# Fitting a nanobody to a bacterial UPF0175 family protein

A glutamate on a helix of our target, a bacterial UPF0175 family protein, meets four side chains of the starting nanobody, including an arginine that pairs with its charge. Around it lie both acidic and nonpolar residues.

Target sequence: MNIDIQLQLPESIFSTLHKGKDEIATLLKLCTAVKLYELQQLSQERAAELADMTRTEFLLALRDFKISPYQYSFDDAKQEVKAIIGR

Starting nanobody: QVQLQESGGGSVQAGGSLKLSCAASGRSISGYRIGWFRQAPGQDREFVATIHPLGIALYADSVKGRFTISRDNAKNTGYLQMNSLKPEDTAVYYCAAVPIEKRPREENYAYWGQGTQVTVSS

Folding the sequences together gives this model.
């Protein structure tokens, strides 16, 4: 059972990220799930559910998020995260 | 609502490569996982690979390291790059789509292409 919510977002975000509405919505849910899992507010299974991912997909996404801070190179991080967040 | 059409199949020698395409029409695939399945004569259809809209891919053990699934949401198309092909990869390859809120079990894939033949000769 899902509950619909509506959000308004600045047009500039869509053009900056080169993503449509569905992709942005999916990305928002993933980033929220990752952060709430990191803050211990959601179990791994509930965070995966929020992200519309299997547990395995979510674990792979977590790995990629952790890899980004290690490099501090914004361009290097963009290359490795590109498949996850579509940059 | 989503129509899928595969292309790129054909015959190659063992060790060769092929790239399959899965063109979608009717709706954007940005809310769907795209999956590839294959069926050889006399065999059950088997999972090959699946890709989430955000690009996270999962593979069957039999194809890991040789096949790469990808997608281009702007072109509404999925792809399967198949390298180091073996005769046992010979099959009809199907692309399929499942909404991301459903579990990606074969039974939940709601839309299927017609299939494209891949034949790998030794």
């Amino acid at each position: 059972m899902n509950i619909d919510i509506q959000l308004q977002l600045p047009e500039s975000i869509f053009s900056t990220l080169h993503k449509g509405k569905d992709e942005i919505a999916t990305l928002l849910k993933l980033c929220t799930a990752v952060k709430l899992y990191e803050l211990q507010q959601l179990s791994q299974e509930r965070a995966a559910e929020l992200a519309d991912m299997t547990r395995t997909e979510f674990l792979l996404a977590l790995r990629d998020f952790k890899i980004s801070p290690y490099q501090y190179s914004f361009d290097d991080a963009k290359q490795e995260v590109k498949a996850i967040i579509g940059r | 609502q989503v129509q899928l059409q595969e292309s790129g199949g054909g015959s190659v020698q063992a060790g060769g490569s092929l790239k399959l395409s899965c063109a979608a029409s009717g709706r954007s695939i940005s809310g769907y996982r795209i999956g590839w399945f294959r069926q050889a004569p006399g065999q059950d259809r088997e999972f090959v690979a699946t890709i989430h809209p955000l690009g996270i891919a999962l593979y069957a053990d039999s194809v890991k390291g040789r096949f790469t699934i990808s997608r281009d949401n702007a072109k509404n198309t999925g792809y399967l790059q198949m390298n180091s092909l073996k005769p046992e990869d010979t099959a009809v390859y199907y692309c399929a789509a499942v909404p991301i809120e459903k579990r990606p079990r074969e039974e939940n894939y709601a839309y299927w292409g017609q299939g494209t033949q891949v034949t790998v000769s030794s």

Every structure and binding outcome here comes from computation, not experiment. Numbering runs sequentially along each chain, without an antibody scheme, and residues belong to the nanobody unless marked as the target's. Each design is built on and compared with the reference, the best sequence so far.

## I56Y and L58V

In CDR2, I56 rests on target E57, L60 and A61, and L58 on target T56 and E57. What do tyrosine and valine do in their places?

They are predicted to stabilize the complex, and this design becomes the reference. Y56 keeps the old contacts, reaches target M53 and hydrogen-bonds to target D64, while V58 retains only target T56. Tyrosine's ring and hydroxyl plausibly help, though neither mutation is tested alone.

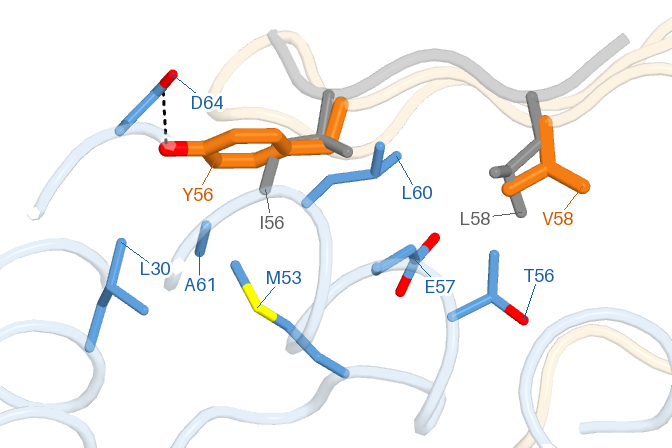
I56Y and L58V near target T56, E57 and D64, with old side chains gray, new ones orange and target residues blue. Only one of the repeated predictions is pictured each time, with dashes for its possible hydrogen bonds; the text goes by what most predictions agree on, which may be fewer bonds.

## R33E and L54E

R33 forms a salt bridge with target E57 and hydrogen-bonds to the backbone of target D52, while L54 lies against target T26 and L30. Can both become glutamate?

Predicted binding is sharply reduced, and no reliable pose emerges. Glutamate cannot donate arginine's hydrogen bond, and the acidic surface probably repels it.

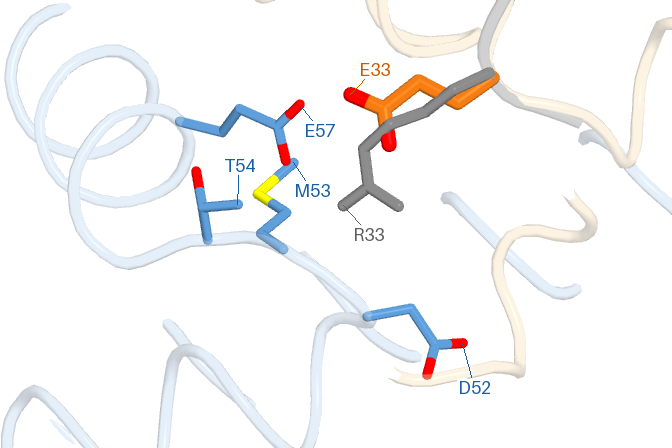
R33E overlaid on the reference pose, near target D52 and E57.

## L54I and Y56N

L54 touches target T26 and L30, and Y56 stretches from target M53 to D64. How do isoleucine and asparagine compare?

They are predicted to destabilize the complex greatly, leaving the nanobody's placement uncertain. Asparagine likely covers too little surface, and isoleucine's branching may also matter.

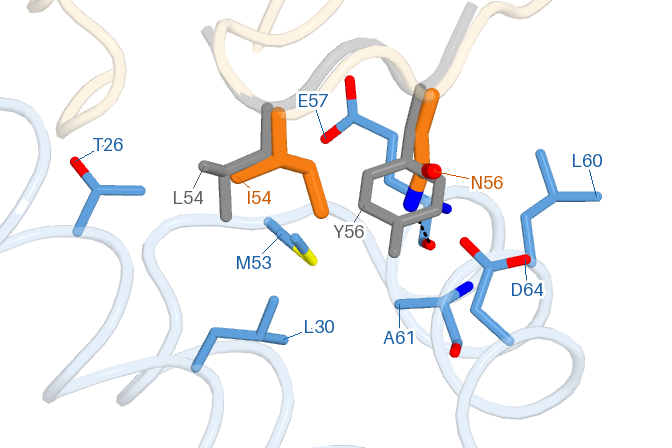
L54I and Y56N beside target T26, L30 and D64.

## Y56N and E101H

What if Y56, the partner of target D64, becomes asparagine while CDR3's E101, which grazes target D52, becomes histidine?

Predicted binding is much reduced, with no dependable pose. Suspicion falls on Y56N, the mutation shared with the previous design.

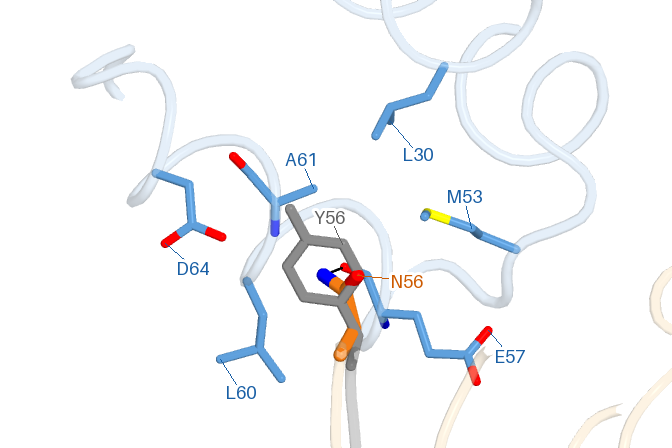
Y56N among target M53, L60 and D64.

## G31A and E101R

CDR1's G31 only brushes target D22, as E101 does target D52. What follows from alanine and arginine here?

Predicted binding is improved, and both mutations enter the reference. A31 settles against target D22, and L54 gains target L27. R101 may suit the site's overall acidity, but it sits near the similarly charged target K29, so its contacts do not explain the gain.

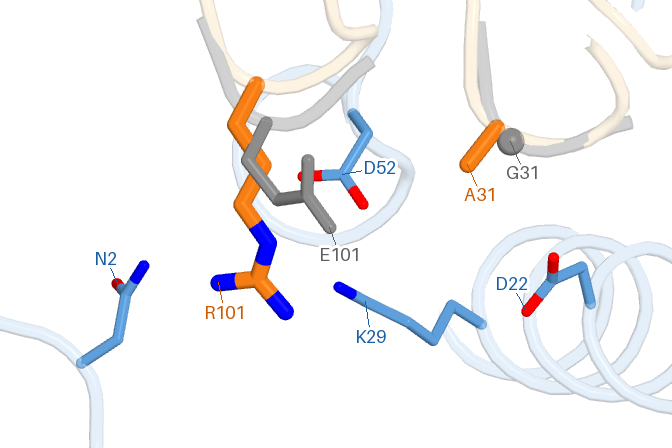
G31A and E101R with target D22, K29 and D52.

## A31T, R33G, L54F and R101L

A31 meets target D22, R33 holds target D52 and E57, L54 covers target T26, L27 and L30, and R101 neighbors target K29. Can all four change together?

The combination is predicted to destabilize the complex severely. No trustworthy pose remains; losing R33's salt bridge is one plausible cause.

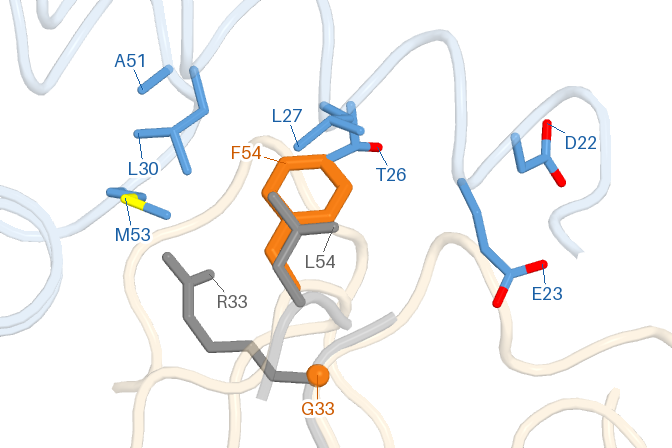
L54F and R33G overlaid on the reference pose, with target T26, L30 and M53.

## H52S and R101Y

H52 hydrogen-bonds to the backbone of target D52 and leans on target M53 and E57; R101 lies near target K29. Will serine and tyrosine serve?

Predicted binding is greatly reduced, and the pose is unresolved. Serine may be too short to replace histidine, although R101Y could contribute.

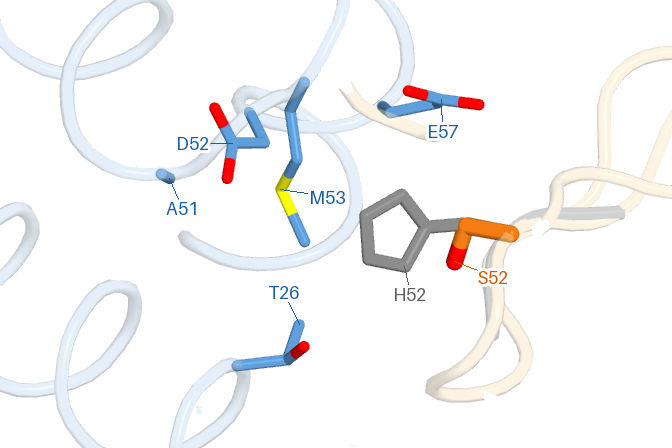
H52S overlaid on the reference pose, beside target D52, M53 and E57.

## S30H and Y56E

S30 hydrogen-bonds to target D22, and Y56 to target D64. What happens with histidine and glutamate?

This pair is predicted to destabilize the complex strongly, yielding no credible pose. Glutamate would bring negative charge near target E57 and D64, probably adding repulsion to the loss of the ring.

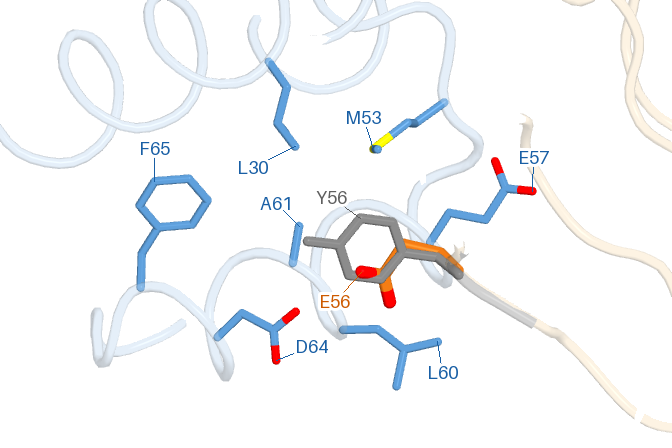
Y56E overlaid on the reference pose, near target E57, L60 and D64.

## A31N and V58R

A31 contacts target D22, and V58 target T56. How do longer, polar side chains fare?

Predicted binding is reduced. N31 adds a hydrogen bond to target D22 and R58 still touches target T56, but L54 loses target L27. Arginine finds no salt bridge, so the cost of shedding water may go unpaid.

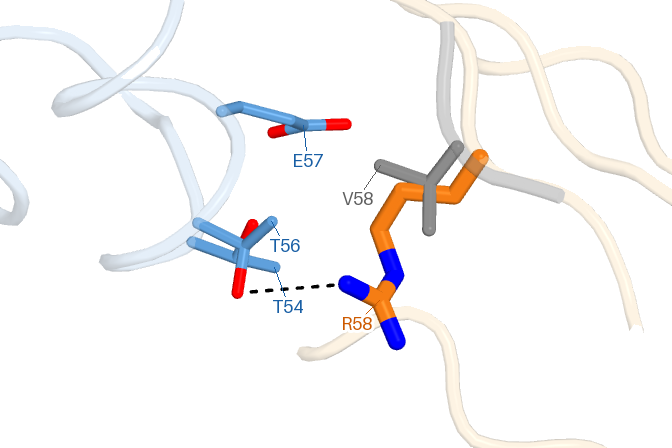
V58R beside target T54, T56 and E57.

## H52L, L54F, A57V and I100V

H52 bonds to the backbone of target D52, L54 covers target T26, L27 and L30, A57 skims target L60, and I100 meets target T26 and D52. Does this nonpolar set of replacements suit them?

A large reduction in binding is predicted, without a clear pose. Leucine cannot make histidine's hydrogen bond, and phenylalanine may crowd the helix.

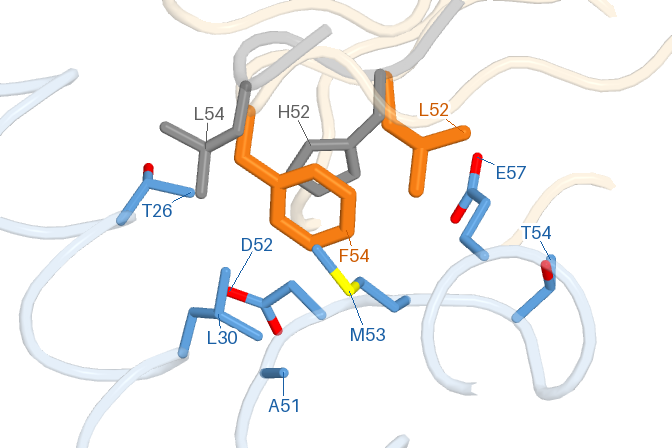
H52L and L54F overlaid on the reference pose, near target L30, D52 and M53.

## A31R, I100H, R101E and P104D

A31 touches target D22, I100 target T26 and D52, and P104 target T54, while R101 sits near target K29. What does rearranging the charges do?

It is predicted to destabilize the complex. R31 gains a salt bridge to target D22, H100 keeps the old contacts, and D104 and K102 hydrogen-bond to target N2. However, E101 presses against the like-charged target D52, and position 104 leaves target T54, which may outweigh those gains.

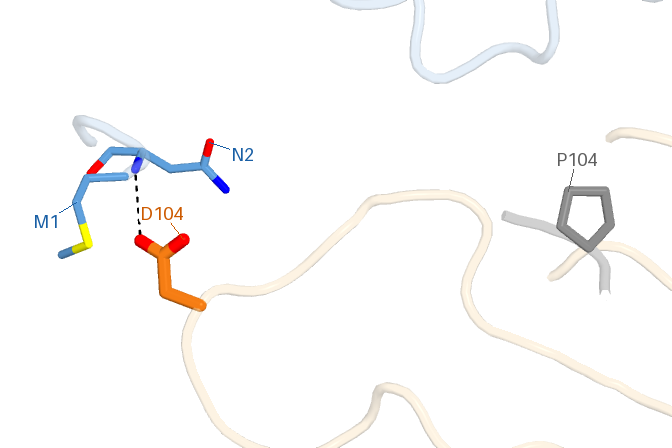
P104D near target M1 and N2, with the reference overlaid on the new pose.

## S30Y and L54Y

S30 bonds to target D22, and L54 lies across target T26, L27 and L30. Is there room for two tyrosines?

Predicted binding is steeply reduced. Y54 keeps leucine's partners and Y30 rests on target D22 and E23, but serine's hydrogen bond disappears, as does one from framework N73 to target E23. The added bulk may disturb this edge.

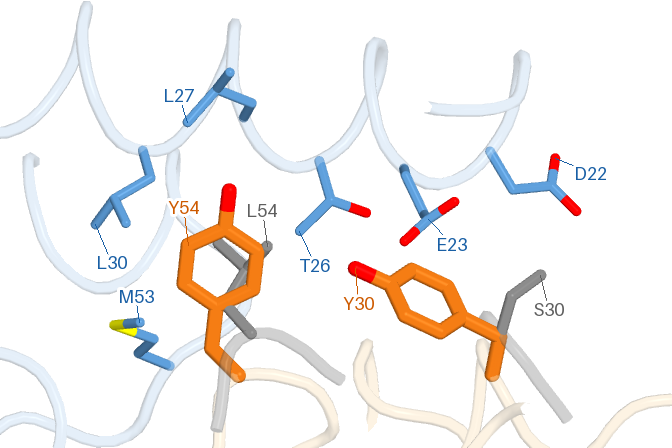
S30Y and L54Y against target D22, E23, T26 and L30.

## Y56N and I100Q

Y56 spans the patch around target L60, and I100 contacts target T26 and D52. Can amides take over?

They are predicted to destabilize the complex heavily, with no settled pose. Y56N has now fared badly with three different partners, suggesting that the tyrosine matters.

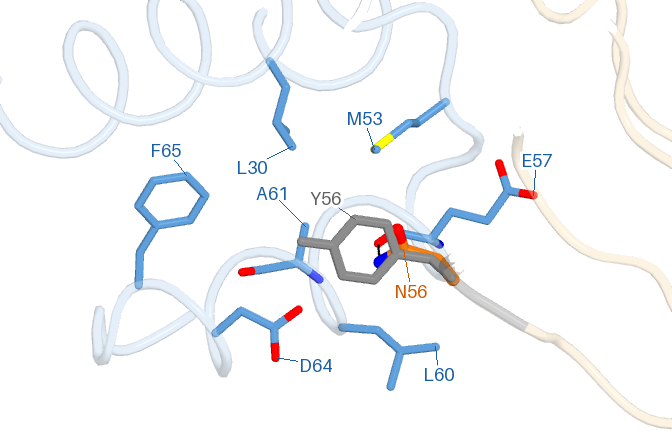
Y56N facing target L60, A61 and D64.

## L54A, V58I, V98I and I100A

L54 covers target T26, L27 and L30, V58 meets target T56, V98 has no lasting contact, and I100 touches target T26 and D52. What comes of two alanines and two isoleucines?

Predicted binding is improved, making this the reference. I58 adds target E57, both alanines merely graze the target, and I98 still lacks a steady partner. S30 loses its hydrogen bond, and R101 no longer sits near target K29. Smaller side chains may let the loops settle with less repulsion, but no single mutation can take the credit.

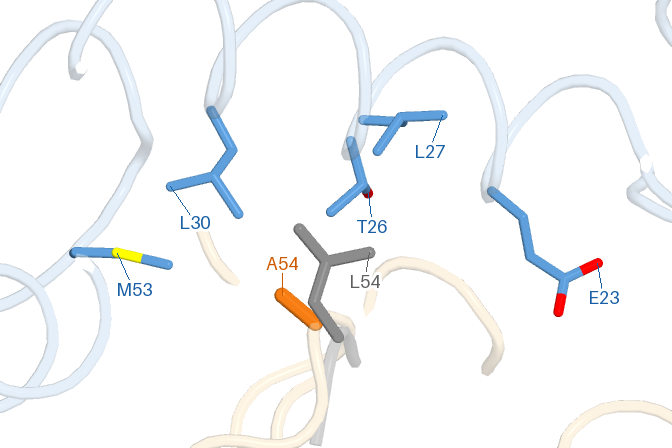
L54A beside target T26, L30 and M53.

## A31Y and A100R

A31 rests on target D22, and A100 lightly touches target D52. What if they grow into tyrosine and arginine?

Predicted binding is greatly reduced. Y31 hydrogen-bonds to target D22, while R100 bonds to target T26 and pairs with the charge of target D52. These contacts do not explain the loss, though R101's return toward target K29 may contribute.

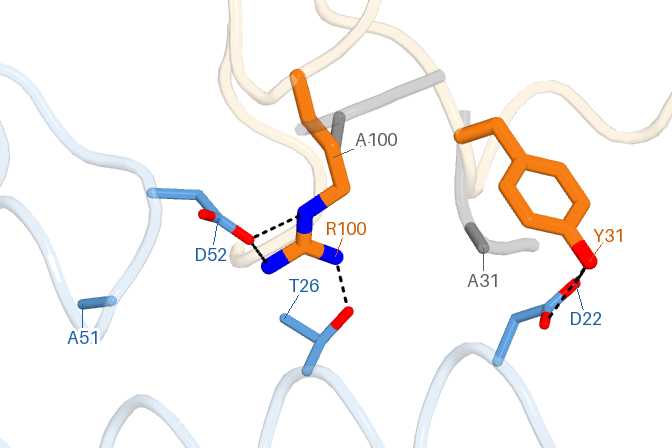
A31Y and A100R with target D22, T26 and D52.

## S30A and T50I

S30 now only skims target D22 and E23, and T50 has no steady partner. Do alanine and isoleucine make a difference?

They are predicted to destabilize the complex substantially. Neither new residue engages much, but R101 and R103 form salt bridges with target D22, while N73 loses packing against target E23 and P104 leaves target T54. This suggests an unfavorable shift of CDR3.

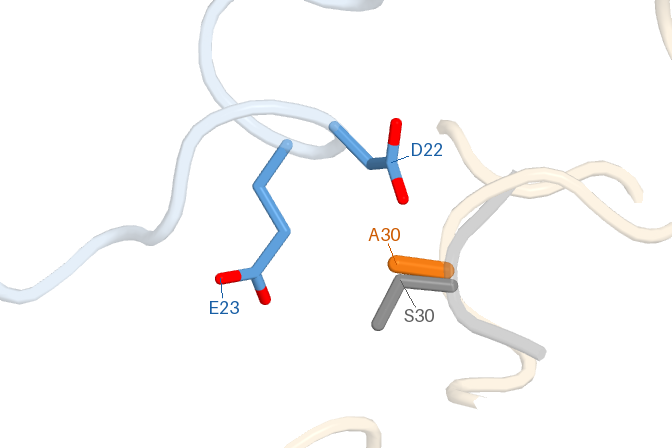
S30A near target D22 and E23.

## S28G and A31P

S28 brushes target D22, and A31 sits against it. How does CDR1 take glycine and proline?

Predicted binding is essentially unchanged, so the reference stays. G28 has no lasting contact, and P31 still meets target D22, apparently doing alanine's job.

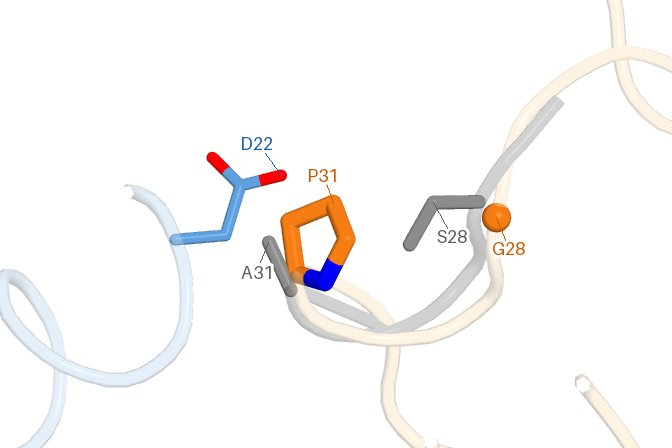
S28G and A31P beside target D22.

## What this target wants

The best design is the one that introduces L54A, V58I, V98I and I100A: QVQLQESGGGSVQAGGSLKLSCAASGRSISAYRIGWFRQAPGQDREFVATIHPAGYAIYADSVKGRFTISRDNAKNTGYLQMNSLKPEDTAVYYCAAIPARKRPREENYAYWGQGTQVTVSS

Relative to the start, it carries G31A, L54A, I56Y, L58I, V98I, I100A and E101R. Its predicted binding is much improved, although the modelled interface is only moderately certain.

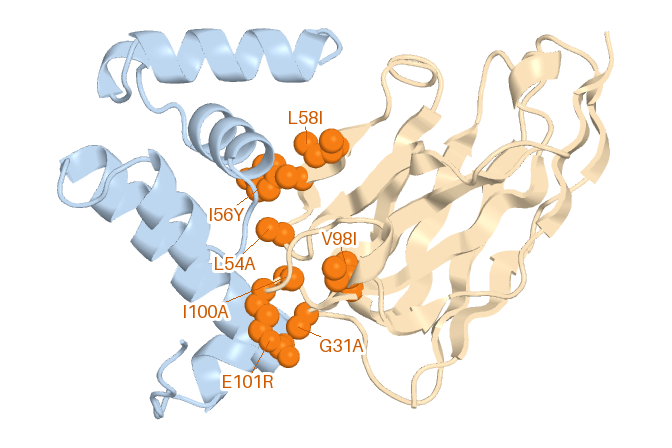
The final complex, with the target pale blue, the nanobody pale orange and mutated side chains as orange spheres.

The predictions favor R33 and H52 holding target E57 and the backbone of target D52, with a tyrosine at 56 covering target M53, L60 and A61 and bonding to target D64. Around this core, they favor a nonpolar side chain at 58, a compact one at 31, N73 against target E23 and P104 against target T54. Alanines suit 54 and 100, at least alongside I58 and I98.

Because every mutation comes with others, the cautions are inferences: avoid acids at 33 and 56, asparagine at 56, replacements for H52 and aromatic bulk at 54. Extra hydrogen bonds or salt bridges to target D22 are no guarantee of better predicted binding.